# Swaps in a helical minibinder against a HigA antidote protein

The starting design was a 74-residue minibinder that laid its first helix against a bacterial addiction module antidote protein of the HigA family. All structures and binding effects described here came from computation, not measurement.

Target sequence: MNTKTIPEPHPGEILLEEYIKPAGVTPYRVAKDSGISQPTMNQIVNGKRPISTETALRLATYFSTSCELWVNLQKNYDLRIAERDLLPRIQAEVKPLQLGAA

Starting binder: SIFASAFYQMDVARLLFEERVGSAIKRVEDAAASGDEELERRAREQAKKDIKKQIRIFATRMGELTNIMVKALQ

Target residues are labelled "target" throughout; all others belong to the binder. S5 and Q9 met the target's N-terminal loop, while Y8 lay between that loop and a helix. V12, L15 and L16 covered a largely hydrophobic patch around target I14 and L73. Further along, E19 hydrogen-bonded to target S66, and R20 formed a salt bridge with target E18. Each candidate was made from, and compared with, the best design so far, called the incumbent.

## Candidate 1: V12G+L16F+E19D

Once V12G+L16F+E19D was in the sequence, predicted affinity was far lower. No reliable binding pose emerged. Glycine removed the side chain touching target I14 and L73, phenylalanine added bulk, and aspartate shortened the reach toward target S66, but their effects could not be separated.

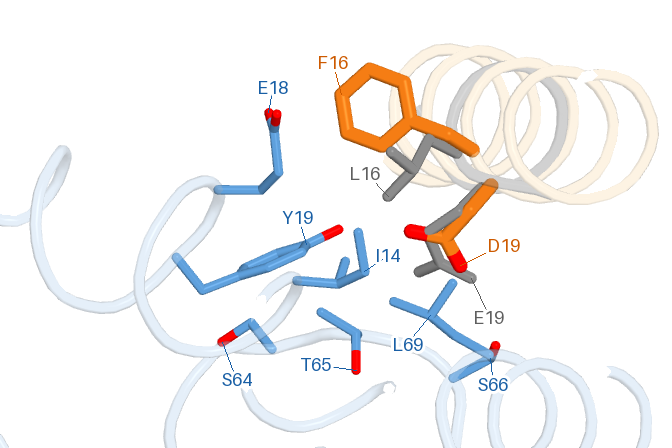
E19D and L16F overlaid on the earlier pose near target I14, Y19 and S66, with old side chains gray, new ones orange and target residues blue. Throughout, dashed lines are the polar contacts of just the one model drawn; the description keeps to bonds found in a majority of the models.

## Candidate 2: Y8N+L16F

Assessed for binding, Y8N+L16F was predicted to hold far less strongly than the incumbent. Its placement was uncertain. Y8 had touched target E8, P9, N76, Y77 and R80, a span that the small asparagine probably could not cover, though L16F may also have contributed.

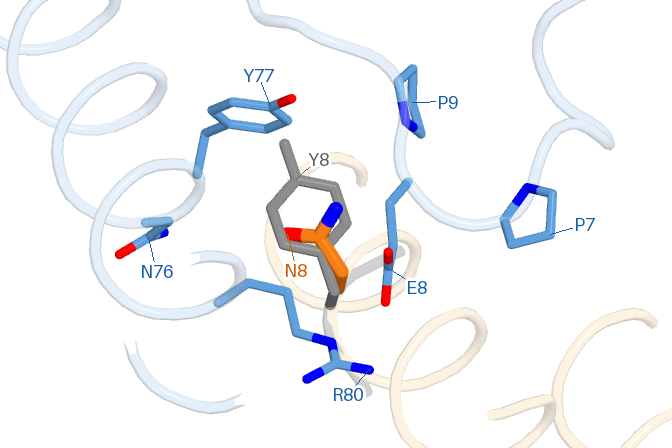
Y8N overlaid on the earlier pose near target P9, Y77 and R80.

## Candidate 3: Y8N+Q9Y

With Y8N+Q9Y, modelled binding went down. N8 reached only target R80, while Y9 lay against target M1, I6 and P7. Both positions lost their hydrogen bonds to the target backbone, and new contacts from R20, R61 and L65 apparently did not compensate.

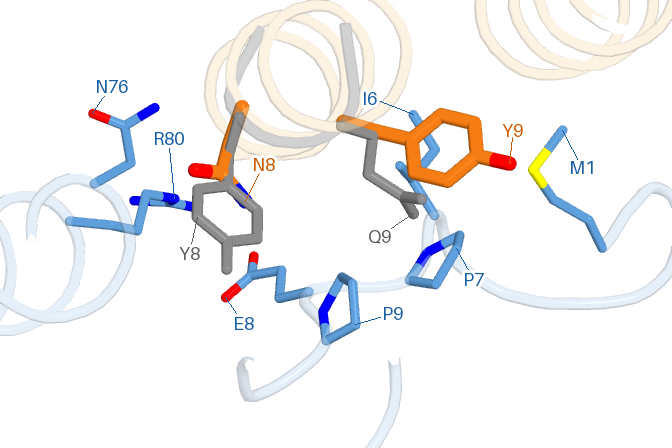
Y8N and Q9Y beside target I6, P7, P9 and R80.

## Candidate 4: L16Y

For L16Y, the computed verdict was a large loss. Leucine had nestled against target I14, E18 and Y19, whereas the variant found no dependable pose. This lone swap suggested that a bulky, rigid ring fitted the site poorly.

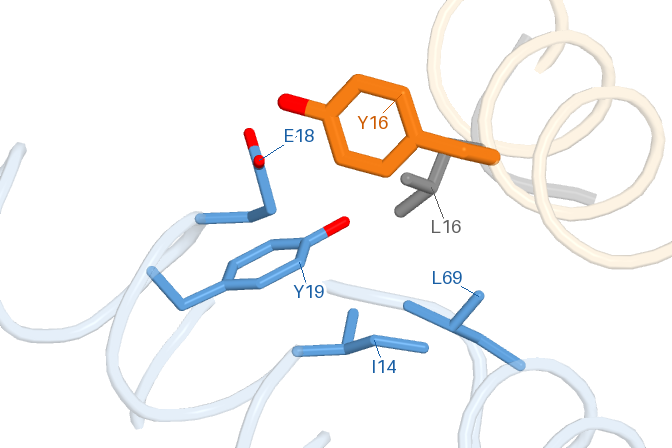
L16Y beside target I14, E18 and Y19.

## Candidate 5: Q9R+L16R

Following Q9R+L16R, expected affinity decreased sharply relative to the incumbent. The complex could not be modelled with confidence. One arginine replaced the glutamine bonded to the backbone of target P7; the other brought charge to a largely hydrophobic site. Either could have hurt.

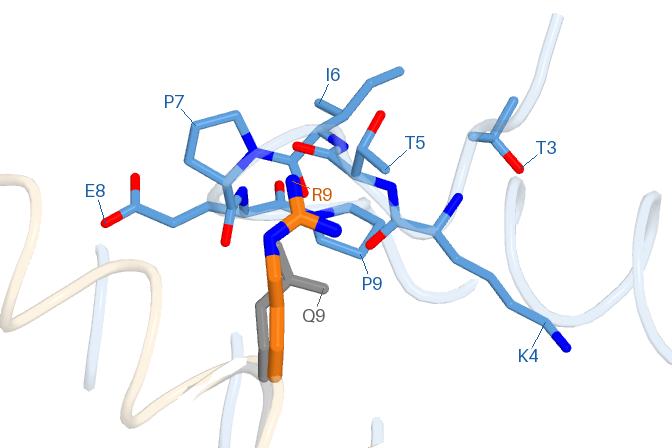
Q9R overlaid on the earlier pose near target I6, P7 and P9.

## Candidate 6: D11N+A13F+R41E

Once D11N+A13F+R41E was in place, predicted affinity was higher, and this became the incumbent. D11 had only grazed target N76, but N11 packed against it and formed a hydrogen bond, plausibly because an amide can donate as well as accept. F13 and E41 made no lasting target contact. On the second helix, R61 gained a salt bridge to target E18, and L65 met target I6. No single swap could be credited.

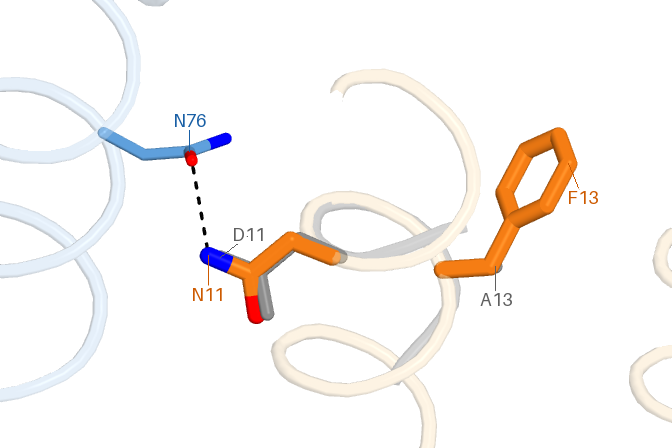
D11N and A13F with target N76.

## Candidate 7: E19K+K71R

The E19K+K71R variant was predicted to bind far more weakly than the incumbent, and its pose was unresolved. E19 had hydrogen-bonded to both the backbone and side chain of target S66, and lysine cannot act as an acceptor there. That seemed the likelier cause, since K71 had merely brushed target T3.

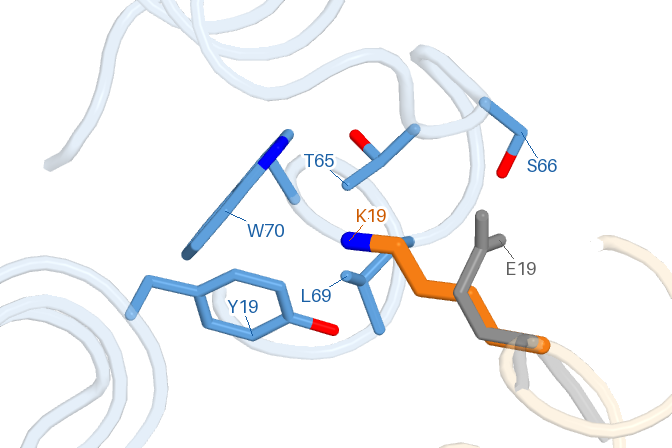
E19K overlaid on the earlier pose near target T65, S66 and L69.

## Candidate 8: Y8S

With Y8S, computed binding fell steeply. Serine only skimmed target E8 and R80, giving up tyrosine's broad packing and its hydrogen bond to the backbone of target P9. S5 traded packing on target E8 for a bond to target R80, seemingly a poor substitute for the ring.

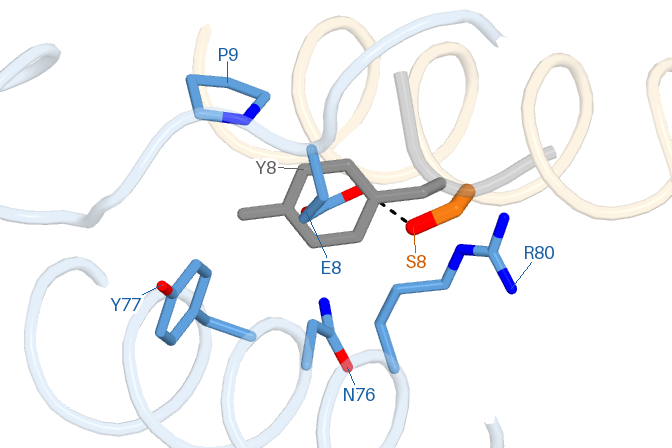
Y8S beside target E8, P9, Y77 and R80.

## Candidate 9: A4D

The predicted verdict on A4D was a gain, and the swap was kept. Both side chains barely reached target R80, although aspartate may have attracted it electrostatically. Packing was also gained elsewhere: I2 against target T5, Q9 against target P9, and L16 against target Y19.

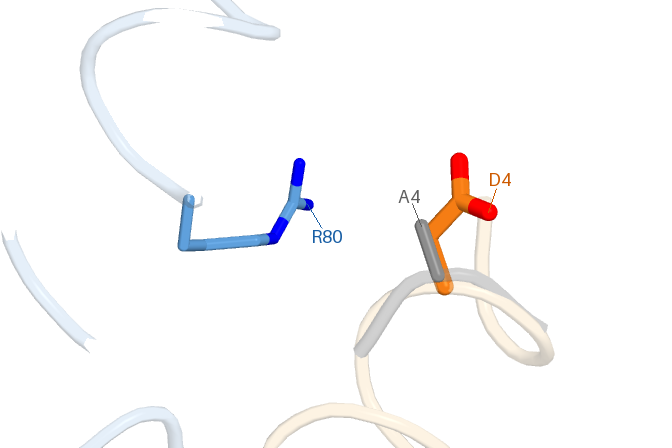
A4D beside target R80.

## Candidate 10: I2W+R20F+R61L

Relative to the incumbent, modelled affinity decreased greatly after I2W+R20F+R61L. I2 had rested on target T5 and I6, whereas tryptophan met target T3 instead. Replacing the arginines removed both salt bridges to target E18, probably a substantial cost, and neither hydrophobic replacement found a steady partner.

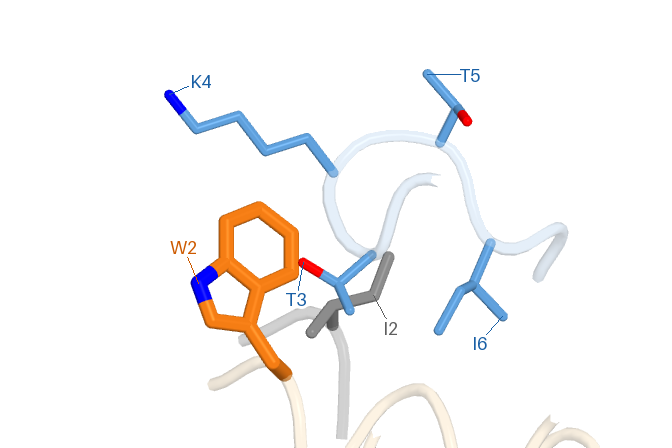
I2W beside target T3, T5 and I6.

## Candidate 11: E19D+A33K

Once E19D+A33K was introduced, expected affinity was higher, and both swaps were carried forward. D19 no longer packed against target S66, but kept both hydrogen bonds to it and still touched target T65 and L69. K33 stayed off the interface. The contacts did not explain the gain, but it suggested that candidate 1 had suffered from its other swaps.

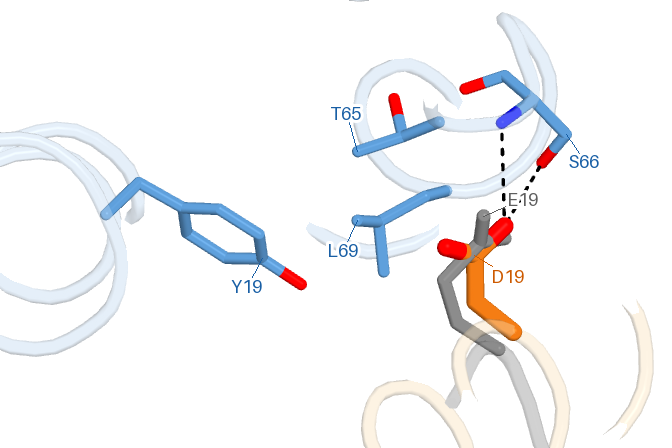
E19D beside target T65, S66 and L69.

## Candidate 12: D4N+L16D

When binding was computed for D4N+L16D, it came out far weaker than the incumbent's. No trustworthy pose remained. D4N removed a charge near target R80, while L16D exchanged hydrophobic packing for an acid beside target E18, which probably repelled it.

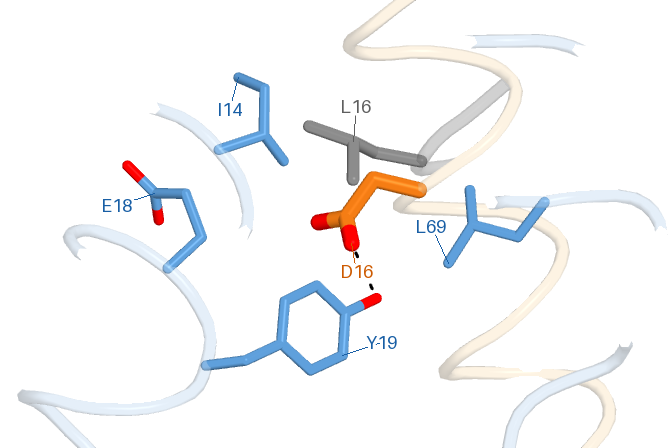
L16D beside target I14, E18 and Y19.

## Candidate 13: I2K

With I2K, predicted binding dropped sharply. Isoleucine had packed against target T5 and I6, but lysine held no stable contact. Q9 also lost packing on that loop, and N11 lost its bond to target N76, suggesting that a hydrophobic contact at the tip steadied the helix.

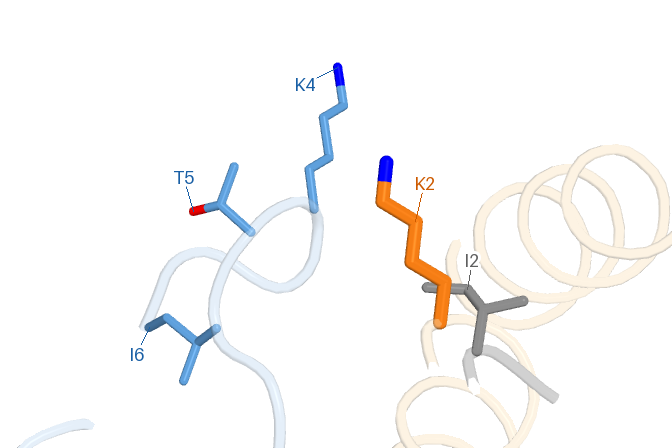
I2K beside target K4, T5 and I6.

## Candidate 14: Q9V+I55K

For Q9V+I55K, the modelled verdict was a gain, making it the incumbent. Valine only grazed target I6, P7 and P9, surrendering glutamine's hydrogen bond to the target backbone. Position 55 had no persistent target contact before or after, and I2 lost its packing on target T5. These contacts left the improvement unexplained.

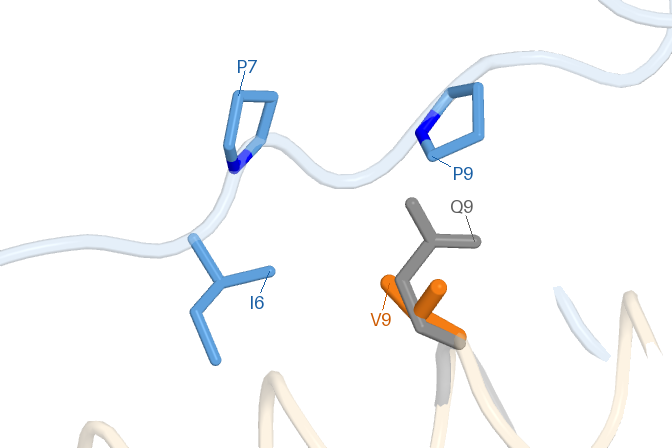
Q9V beside target I6, P7 and P9.

## Candidate 15: D4F+L15I+R20I

Following D4F+L15I+R20I, computed affinity fell far below the incumbent's. F4 remained marginal to target R80, and I15 added target L69 to leucine's contacts. However, I20 lost the salt bridge and backbone hydrogen bond to target E18, while V12 and L16 each lost some packing. Those losses probably outweighed the addition.

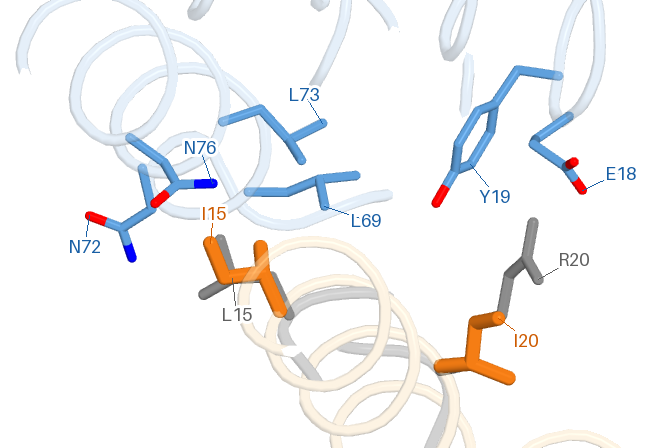
L15I and R20I beside target E18, L69, N72 and L73.

## Candidate 16: V12I+L16M+D19I

Once V12I+L16M+D19I was in the sequence, predicted affinity was much lower, with no convincing pose. Isoleucine at position 19 could not reproduce aspartate's hydrogen bonds to target S66. The other swaps stayed hydrophobic but changed shape near target I14, so they may have shared the blame.

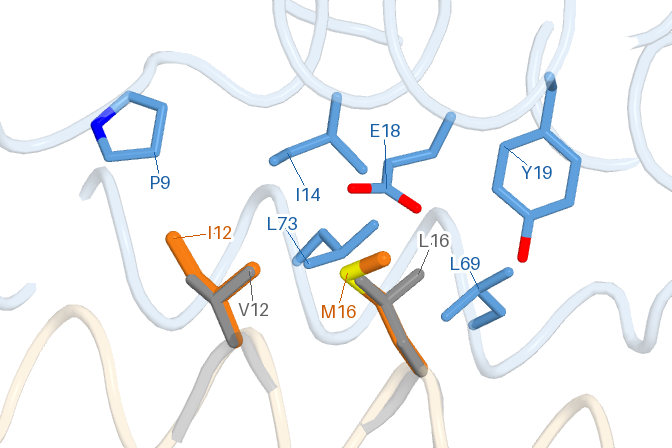
L16M and V12I overlaid on the earlier pose near target I14, Y19 and L73.

## Candidate 17: R61M

The R61M variant was expected to bind far less strongly than the incumbent. Uncharged methionine lost the salt bridge to target E18, and L16 stopped packing against that residue. This single swap suggested that charge pairing from the second helix supported the main interface.

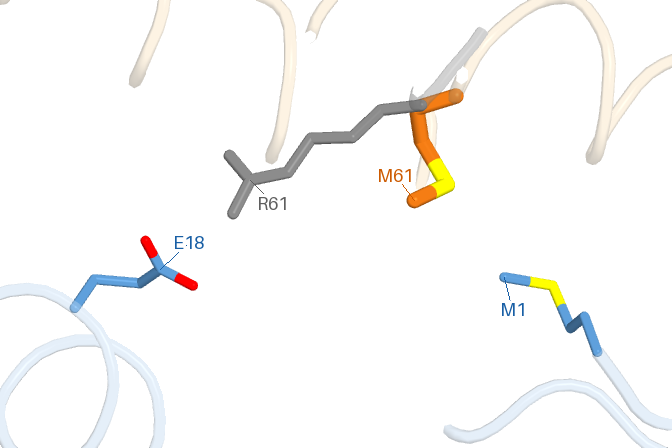
R61M beside target M1 and E18.

## The final design

Candidate 14 was the overall best, with far better predicted binding than the start and a confidently modelled interface. It carried A4D+Q9V+D11N+A13F+E19D+A33K+R41E+I55K.

Final binder: SIFDSAFYVMNVFRLLFEDRVGSAIKRVEDAAKSGDEELEERAREQAKKDIKKQKRIFATRMGELTNIMVKALQ

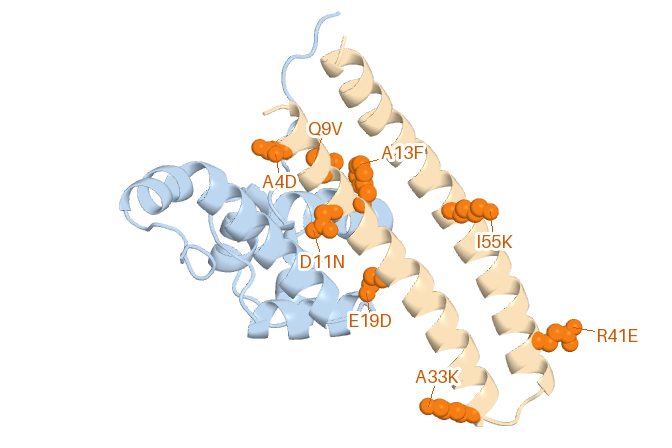
The final complex, with the target pale blue, the binder pale orange and side chains differing from the start as orange spheres.

## What this target wanted from a binder

The predictions favored a helix presenting tyrosine at position 8, between target P9 and Y77, and aliphatic side chains at 12, 15 and 16, over target I14 and L73. I2 rested on the target's N-terminal loop, joined by L65 and I68. Around this core, they favored an amide at 11 facing target N76, an acid at 19 bonding to target S66, and arginines at 20 and 61 pairing with target E18. Aspartate at 4, near target R80, also helped.

The clearest things to avoid, each tested alone, were lysine at 2, serine at 8, tyrosine at 16 and methionine at 61. Every candidate that replaced L16 or R20, or removed the acid at 19, also had far weaker predicted binding, although most of that evidence came from combined swaps.